# Antibody mutations against a ribosomal L7Ae/L30e/S12e/Gadd45 family protein

Target, from Bacillota (residues unprefixed): MKDKVLNYLGLAARGRLLVSGYNTCVFMIDKRKVRLLVIAEDLSENSIKKITGIAERKNVPYRIYGSMRELSHMTGKTDSGIFGVTDENLAKVISEKIDHRES

Starting antibody Fv (heavy chain H:, light chain L:, each numbered sequentially): VH: EVQLQQSGPELVKPGASVKISCKASGYIDDDNLINWMKQSPEKSLEWIGEIYLDSGATTDNQKFKAKATLTVDKSSSTAYMQLKSLTSEDSAVYYCARGIIGYWGQGTSVTVSS VL: DIVLTQSPASLAVSLGQRATISCRASESLEDEEVNYLQWYQQKPGQPPKVLIYAADILKSGVPARFSGSGSGTDFSLNIHPVEEDDIAMYFCQQIFSFPHTFGGGTKLEIK

This is the structural model for those sequences.
Amino acid sequence: MKDKVLNYLGLAARGRLLVSGYNTCVFMIDKRKVRLLVIAEDLSENSIKKITGIAERKNVPYRIYGSMRELSHMTGKTDSGIFGVTDENLAKVISEKIDHRES
Amino acid sequence: EVQLQQSGPELVKPGASVKISCKASGYIDDDNLINWMKQSPEKSLEWIGEIYLDSGATTDNQKFKAKATLTVDKSSSTAYMQLKSLTSEDSAVYYCARGIIGYWGQGTSVTVSS
Amino acid sequence: DIVLTQSPASLAVSLGQRATISCRASESLEDEEVNYLQWYQQKPGQPPKVLIYAADILKSGVPARFSGSGSGTDFSLNIHPVEEDDIAMYFCQQIFSFPHTFGGGTKLEIK
């Protein structure tokens, strides 16, 4: 069973509401197109620090959620642990679902 | 910012084939999925299939498998739909759309008349 | 194939009032609380435009007077207050399974 956050990210990928990969996300942050970064839990500490540092400097919200395997599988984006949600309303929904998840 | 430009209207005879183009322009980084739809004169909408611009991989509606063939030219960012063995039932407006929640092209009118 | 049944086929509403359009699916469109249903608006002479996706998420740039609700098999598009610019055809679409299918459409008019 997939969870609802992963399902929203999969829909975002197919709906042209998601970008993936470090370089693409940085480029789209510079274009002010990224409304939420979703960062895999199992990225190295240095990789997380690097992308979150950029997000903080550019005032882009981020969440650390899911494994690289789960995120790549659900979105169909290979070799990625960094995703940018580009729709404001979907970004809000995803942030809320991550923040208010029952465990 | 992402624009889809479809080829112009077609007036053709029964039995002919047409090839409709859908050219993507603007900046595109992550989403290469093109969907194709048919809208009949009575306004009903049908999904024909989807194709990825980068790989040419398709998923087709079985109803249209014998009628429509989807292809791509990756170098020009252009998707194509070929309709063959045309009948009056194929008269419709055909749309391409970028992504499953994306922008639709302006449509291509196909009129099949004797 | 999943059949989507829209009702009514035609709807006339006074300016400023509420319009409600129903879409019923022959099978559930829900997986893990996500509903794979979209709503489109098609104005005369134009291609369809997405209003709502995932049943209730308003596409950015669409006016807030549009809203979606429902889950599983029963969905609604709500327009309140109705404005003259809302004269159009409205369609639901499921993207839960292949082939993706559309509802029959609802024509909204101002009375």

All structures and changes in binding described here are computed predictions, not measurements.

## Histidine in place of L:Asp31

In CDR-L1, L:Asp31 hydrogen-bonds to target Asn7 through both backbone and side chain. Can histidine do that job?

Prediction: The design scores far below the starting antibody, which remains the reference. Histidine only grazes Asn7, and L:His100 loses its hydrogen bond to Arg14. The ring probably cannot reproduce aspartate's short polar grip.

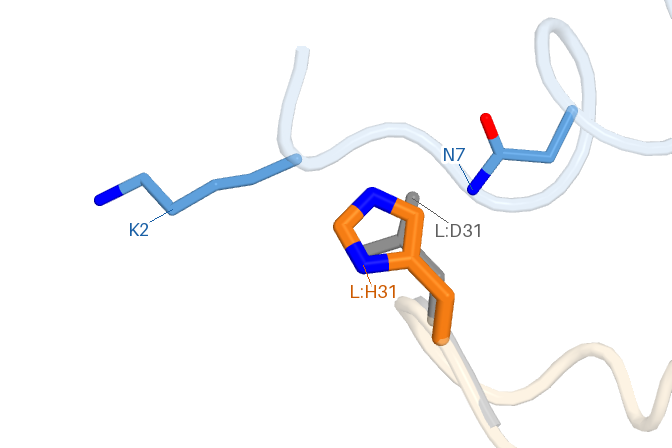
Histidine in place of L:Asp31 near Lys2 and Asn7, with the old side chain gray, the new one orange and target residues blue. Only one of the repeated predictions is pictured each time, with dashes for its possible hydrogen bonds; the description keeps to bonds found in a majority of the models.

## Isoleucine in place of H:Gly102, leucine in place of L:Ile57

H:Gly102 in CDR-H3 brushes Gly15, while L:Ile57 in CDR-L2 nestles among Tyr8, Asn89, Leu90 and Val93. What do added bulk and shifted branching do?

Prediction: Predicted binding is much weaker. H:Ile102 rests on Gly15, but neighboring H:Ile101 loses Leu11 and Gly15, and L:Leu57 keeps only Tyr8 and Val93. Either mutation could be spoiling the fit.

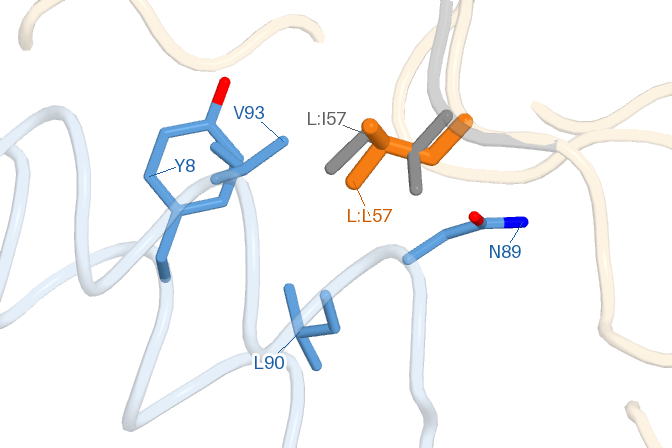
Leucine in place of L:Ile57, with Tyr8, Asn89, Leu90 and Val93.

## Asparagine in place of H:Asp29, glutamate in place of H:Asp30

In CDR-H1, H:Asp29 has no steady contact, whereas H:Asp30 touches Val19 and hydrogen-bonds with Ser20 and Lys77. How much rides on these aspartates?

Prediction: The pair is predicted to be harmless, without a gain. H:Asn29 stays free and H:Glu30 merely skims Lys77. The lost bonds may be dispensable, or offset by a new salt bridge between L:Asp31 and Lys2.

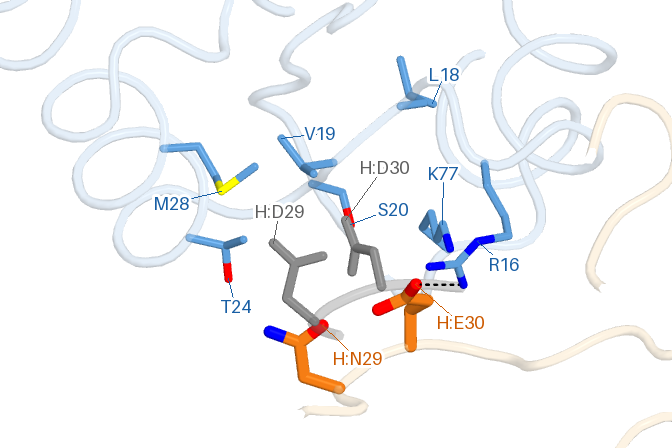
Asparagine in place of H:Asp29 and glutamate in place of H:Asp30, near Val19, Ser20 and Lys77.

## Asparagine in place of H:Asp31

H:Asp31 lies against Arg16 and hydrogen-bonds to its backbone. What happens when the shape stays but the charge goes?

Prediction: This design scores above the reference and replaces it. Asparagine still touches Arg16 but bonds to the backbone of Ala13, and H:Glu50 gains a salt bridge with Arg14. An amide can donate hydrogen bonds as well as accept them, which may suit this stretch of backbone.

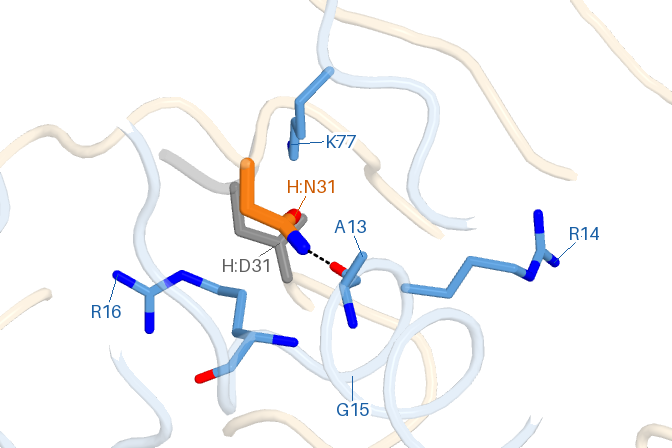
Asparagine in place of H:Asp31, beside Ala13 through Arg16.

## Valine in place of L:Glu32

In the new reference, L:Glu32 of CDR-L1 leans on Asp3. How does a small hydrophobic residue compare?

Prediction: Predicted binding is stronger, and the mutation is carried forward. Valine contacts both Asp3 and Lys4. It plausibly removes repulsion between two acids while adding nonpolar contact.

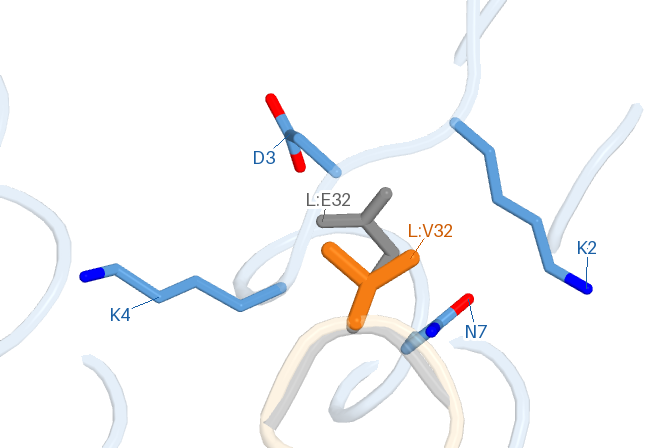
Valine in place of L:Glu32, with Lys2, Asp3, Lys4 and Asn7.

## Tryptophan in place of H:Arg98

At the base of CDR-H3, H:Arg98 presses against Arg16, positive charge beside positive charge. Is a neutral ring preferable?

Prediction: The design scores level with the reference and is set aside. Tryptophan keeps the Arg16 contact, but H:Asp30 loses a bond to Ser20, and H:Asn31 lets go of Ala13 and Arg16. Those losses may cancel any relief from repulsion.

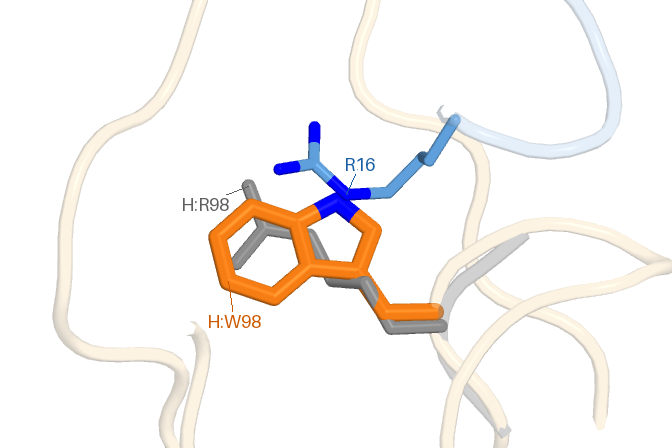
Tryptophan in place of H:Arg98, next to Arg16.

## Glycine in place of L:Tyr36

L:Tyr36 in CDR-L1 covers Leu11. Can the antibody spare this side chain?

Prediction: Removing it is predicted to be very harmful. Glycine makes no lasting contact, and L:Glu33 loses its packing against Lys4. Although L:Tyr53 now reaches Leu11, the missing ring probably leaves a gap and a looser loop.

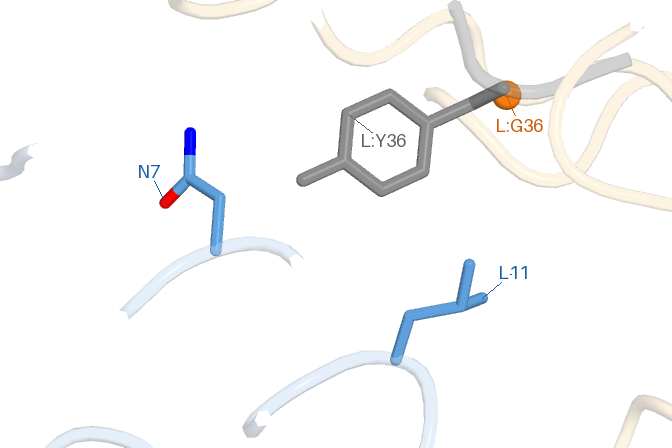
Glycine in place of L:Tyr36, near Asn7 and Leu11.

## Methionine in place of H:Arg98

H:Arg98 still sits against the like-charged Arg16. What about a flexible, uncharged chain?

Prediction: Predicted binding is essentially unchanged, so the reference stands. Methionine holds the Arg16 contact, H:Ile28 gains Met28, and H:Asp30 loses a bond to Ser20. The repulsion apparently costs little.

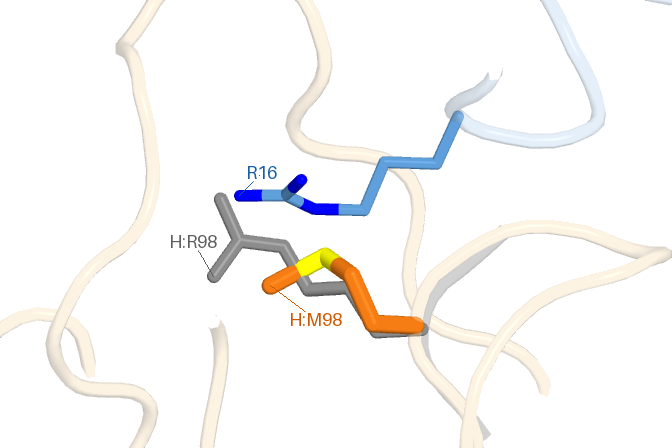
Methionine in place of H:Arg98, next to Arg16.

## Valine in place of H:Ile100, glycine in place of L:Asp31

H:Ile100 in CDR-H3 lies along Arg14, their backbones hydrogen-bonded. L:Asp31 now has a salt bridge to Lys2 and a backbone bond to Asn7. Can both shrink?

Prediction: The pair scores far below the reference. Valine preserves both Arg14 interactions, while glycine has no stable contact. That makes L:Gly31 the likelier cause, though neither mutation is tested alone.

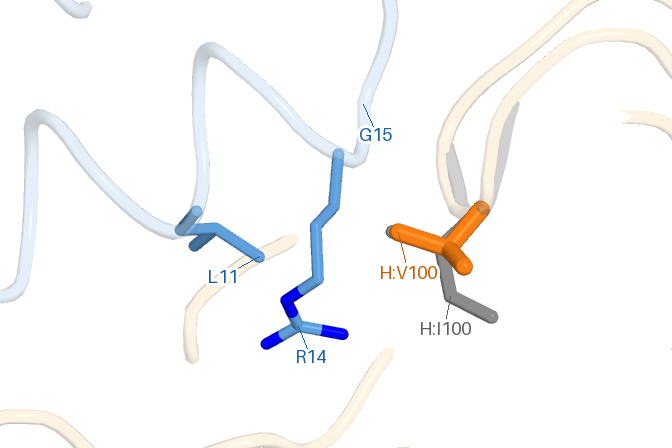
Valine in place of H:Ile100, with Leu11, Arg14 and Gly15.

## Lysine in place of H:Arg98, tryptophan in place of L:Leu58

H:Arg98 touches Arg16, and L:Leu58 in CDR-L2 bonds to Asn89 through its own backbone. Do these side chains matter?

Prediction: Predicted binding is weaker. Lysine retains the contact and the like charge, and tryptophan retains the backbone bond. The contacts offer no explanation, though the earlier tolerance at H:98 casts suspicion on L:Trp58.

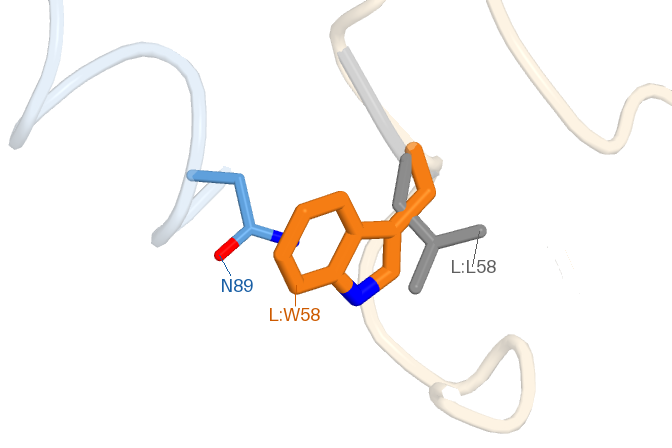
Tryptophan in place of L:Leu58, beside Asn89.

## Phenylalanine in place of L:Leu58

L:Leu58 engages Asn89 only through its backbone. How does an aromatic ring fare there on its own?

Prediction: The mutation is predicted to be very harmful. The Asn89 bond survives, but L:Ser60 loses its bond to Glu88, H:Asn31 leaves Arg16, and the salt bridge from H:Glu50 to Arg14 breaks. A bulky ring may shift how the antibody sits.

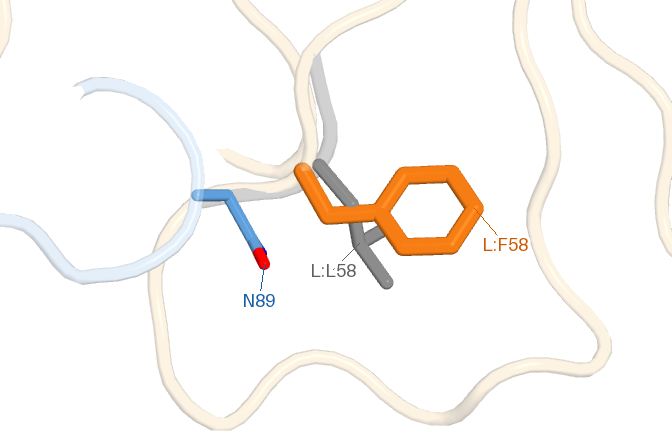
Phenylalanine in place of L:Leu58, beside Asn89.

## Phenylalanine in place of L:Ile57

L:Ile57 occupies the largely hydrophobic patch of Tyr8, Asn89, Leu90 and Val93. Is there room for more?

Prediction: The design falls far below the reference. Phenylalanine touches the same residues, and L:Glu33 gains a salt bridge to Lys97, but L:Ser60 loses all its hydrogen bonds to Asp87 and Glu88. The ring seems to pry CDR-L2 out of position.

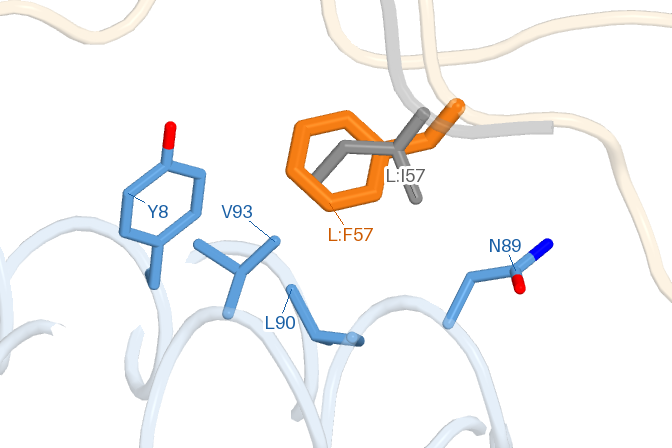
Phenylalanine in place of L:Ile57, with Tyr8, Asn89, Leu90 and Val93.

## Tryptophan in place of H:Arg98, valine in place of L:Ile95

H:Arg98 abuts Arg16, and L:Ile95 in CDR-L3 just reaches Leu11. What comes of changing them together?

Prediction: Predicted binding is stronger, and both mutations enter the reference. Tryptophan lies against Arg16, and valine lightly touches Leu11 and Arg14. Heavy-chain salt bridges to Arg14, Arg16 and Lys77 disappear, so the contacts do not explain the gain. Since tryptophan alone made no difference, valine or the combination is probably responsible.

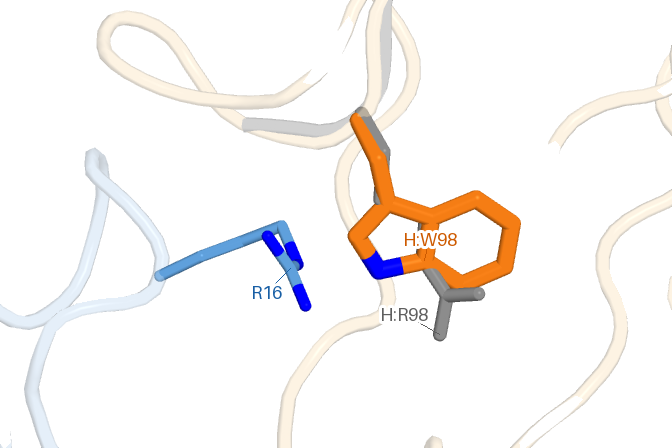
Tryptophan in place of H:Arg98, next to Arg16.

## Phenylalanine in place of H:Tyr27

H:Tyr27 in CDR-H1 rests on target Thr24, Phe27 and Met28. Is its hydroxyl needed?

Prediction: The mutation is predicted to be harmless, and the reference keeps tyrosine. Phenylalanine leaves that patch and only brushes Arg16. New contacts, from H:Asp29 to Arg16 and from L:Val32 to Lys2, may compensate.

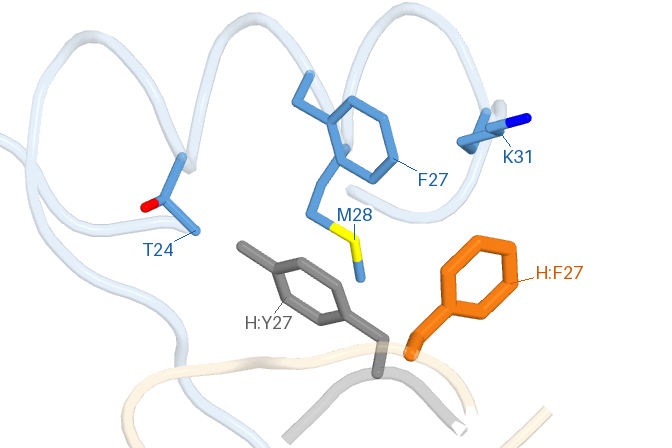
Phenylalanine in place of H:Tyr27, with target Thr24, Phe27 and Met28.

## Tryptophan in place of L:Val95

L:Val95 makes only glancing contact with Leu11 and Arg14. What does a much larger side chain bring?

Prediction: Predicted binding is far weaker. Tryptophan meets both residues more fully and some contacts appear elsewhere, but H:Val2 loses Arg16, H:Asp30 loses its Ser20 bond, and L:Val34 loses Lys4. The ring may act as a wedge.

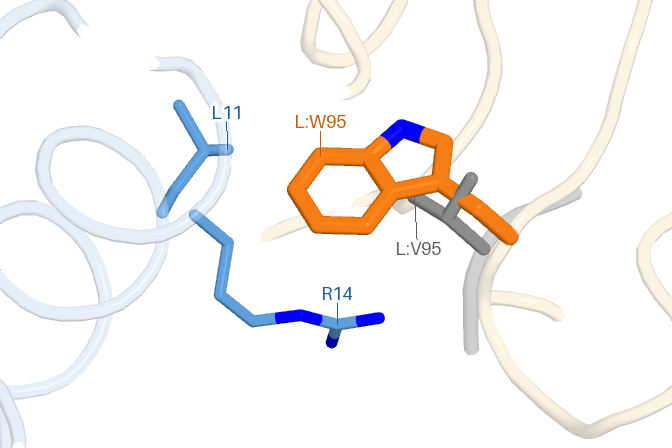
Tryptophan in place of L:Val95, with Leu11 and Arg14.

## Glutamine in place of H:Tyr27

H:Tyr27 spans Thr24, Phe27 and Met28. Must this position be aromatic?

Prediction: The design scores about the same as the reference and is not kept. Glutamine touches only Phe27, while H:Glu50 and H:Tyr52 gain polar contacts with Arg14. As with phenylalanine, this patch appears to contribute little that cannot be replaced.

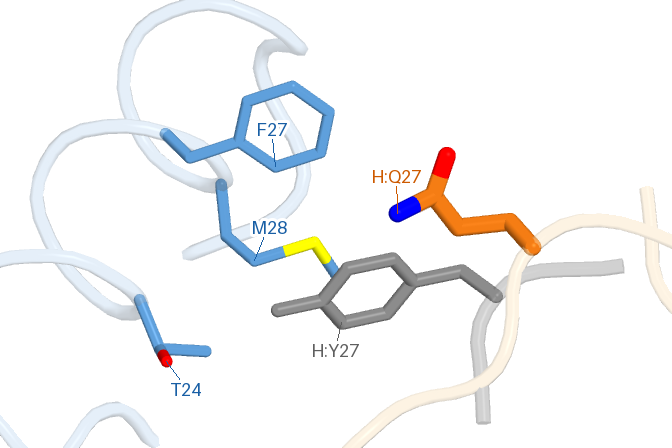
Glutamine in place of H:Tyr27, with target Thr24, Phe27 and Met28.

## Serine in place of H:Thr58

H:Thr58 in CDR-H2 has no persistent contact with the target. Does its methyl group count?

Prediction: Predicted binding hardly moves, and the reference stays. Serine is likewise out of reach. H:Asp30 loses its Ser20 bond and H:Asn31 its Arg16 contact, again suggesting that CDR-H1 has some slack.

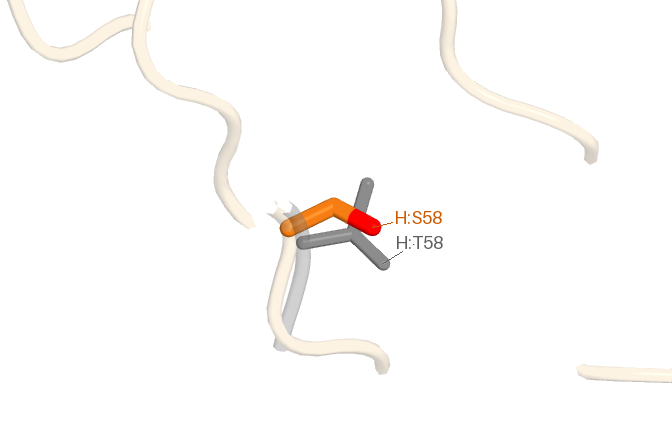
Serine in place of H:Thr58, with no target residue close enough to draw.

## The best design and what this target wants

The best design carries H:Asn31, H:Trp98, L:Val32 and L:Val95. It scores far above the start, with a confidently predicted interface.

Final sequence: VH: EVQLQQSGPELVKPGASVKISCKASGYIDDNNLINWMKQSPEKSLEWIGEIYLDSGATTDNQKFKAKATLTVDKSSSTAYMQLKSLTSEDSAVYYCAWGIIGYWGQGTSVTVSS VL: DIVLTQSPASLAVSLGQRATISCRASESLEDVEVNYLQWYQQKPGQPPKVLIYAADILKSGVPARFSGSGSGTDFSLNIHPVEEDDIAMYFCQQVFSFPHTFGGGTKLEIK

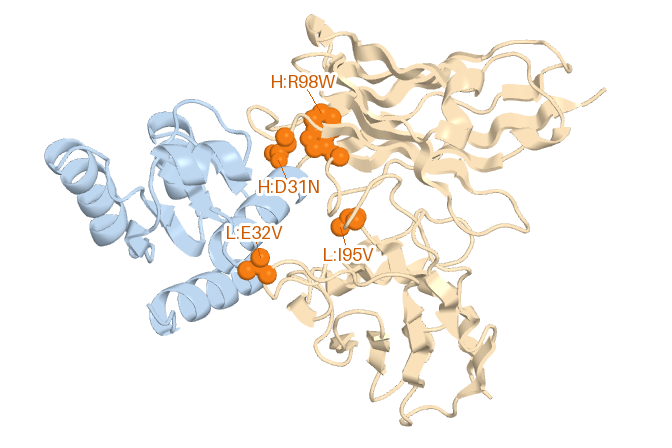
The final complex, with the target pale blue, the antibody pale orange and the mutated side chains as orange spheres.

The predictions favor a closely fitted light chain: aspartate at L:31 for Lys2 and Asn7, a small nonpolar residue at L:32 beside Asp3, tyrosine at L:36 over Leu11, and isoleucine at L:57 against Tyr8, Leu90 and Val93. They also favor leucine at L:58 and preserving the hydrogen bonds from L:Ser60 to Asp87 and Glu88.

On the heavy chain, they favor a neutral amide at H:31 near Arg16. H:Ile100 and H:Ile101 supply backbone pairing and hydrophobic contact around Leu11, Arg14 and Leu17, although neither is tested alone. H:Trp98 scores above the reference only alongside the small L:Val95, while H:27, H:29, H:30 and H:58 tolerate the changes tried.

The predictions argue against stripping the side chain from L:36, replacing L:Asp31, or putting aromatic bulk at L:57, L:58 or L:95, where a larger residue can keep its own contacts while its neighbors lose theirs.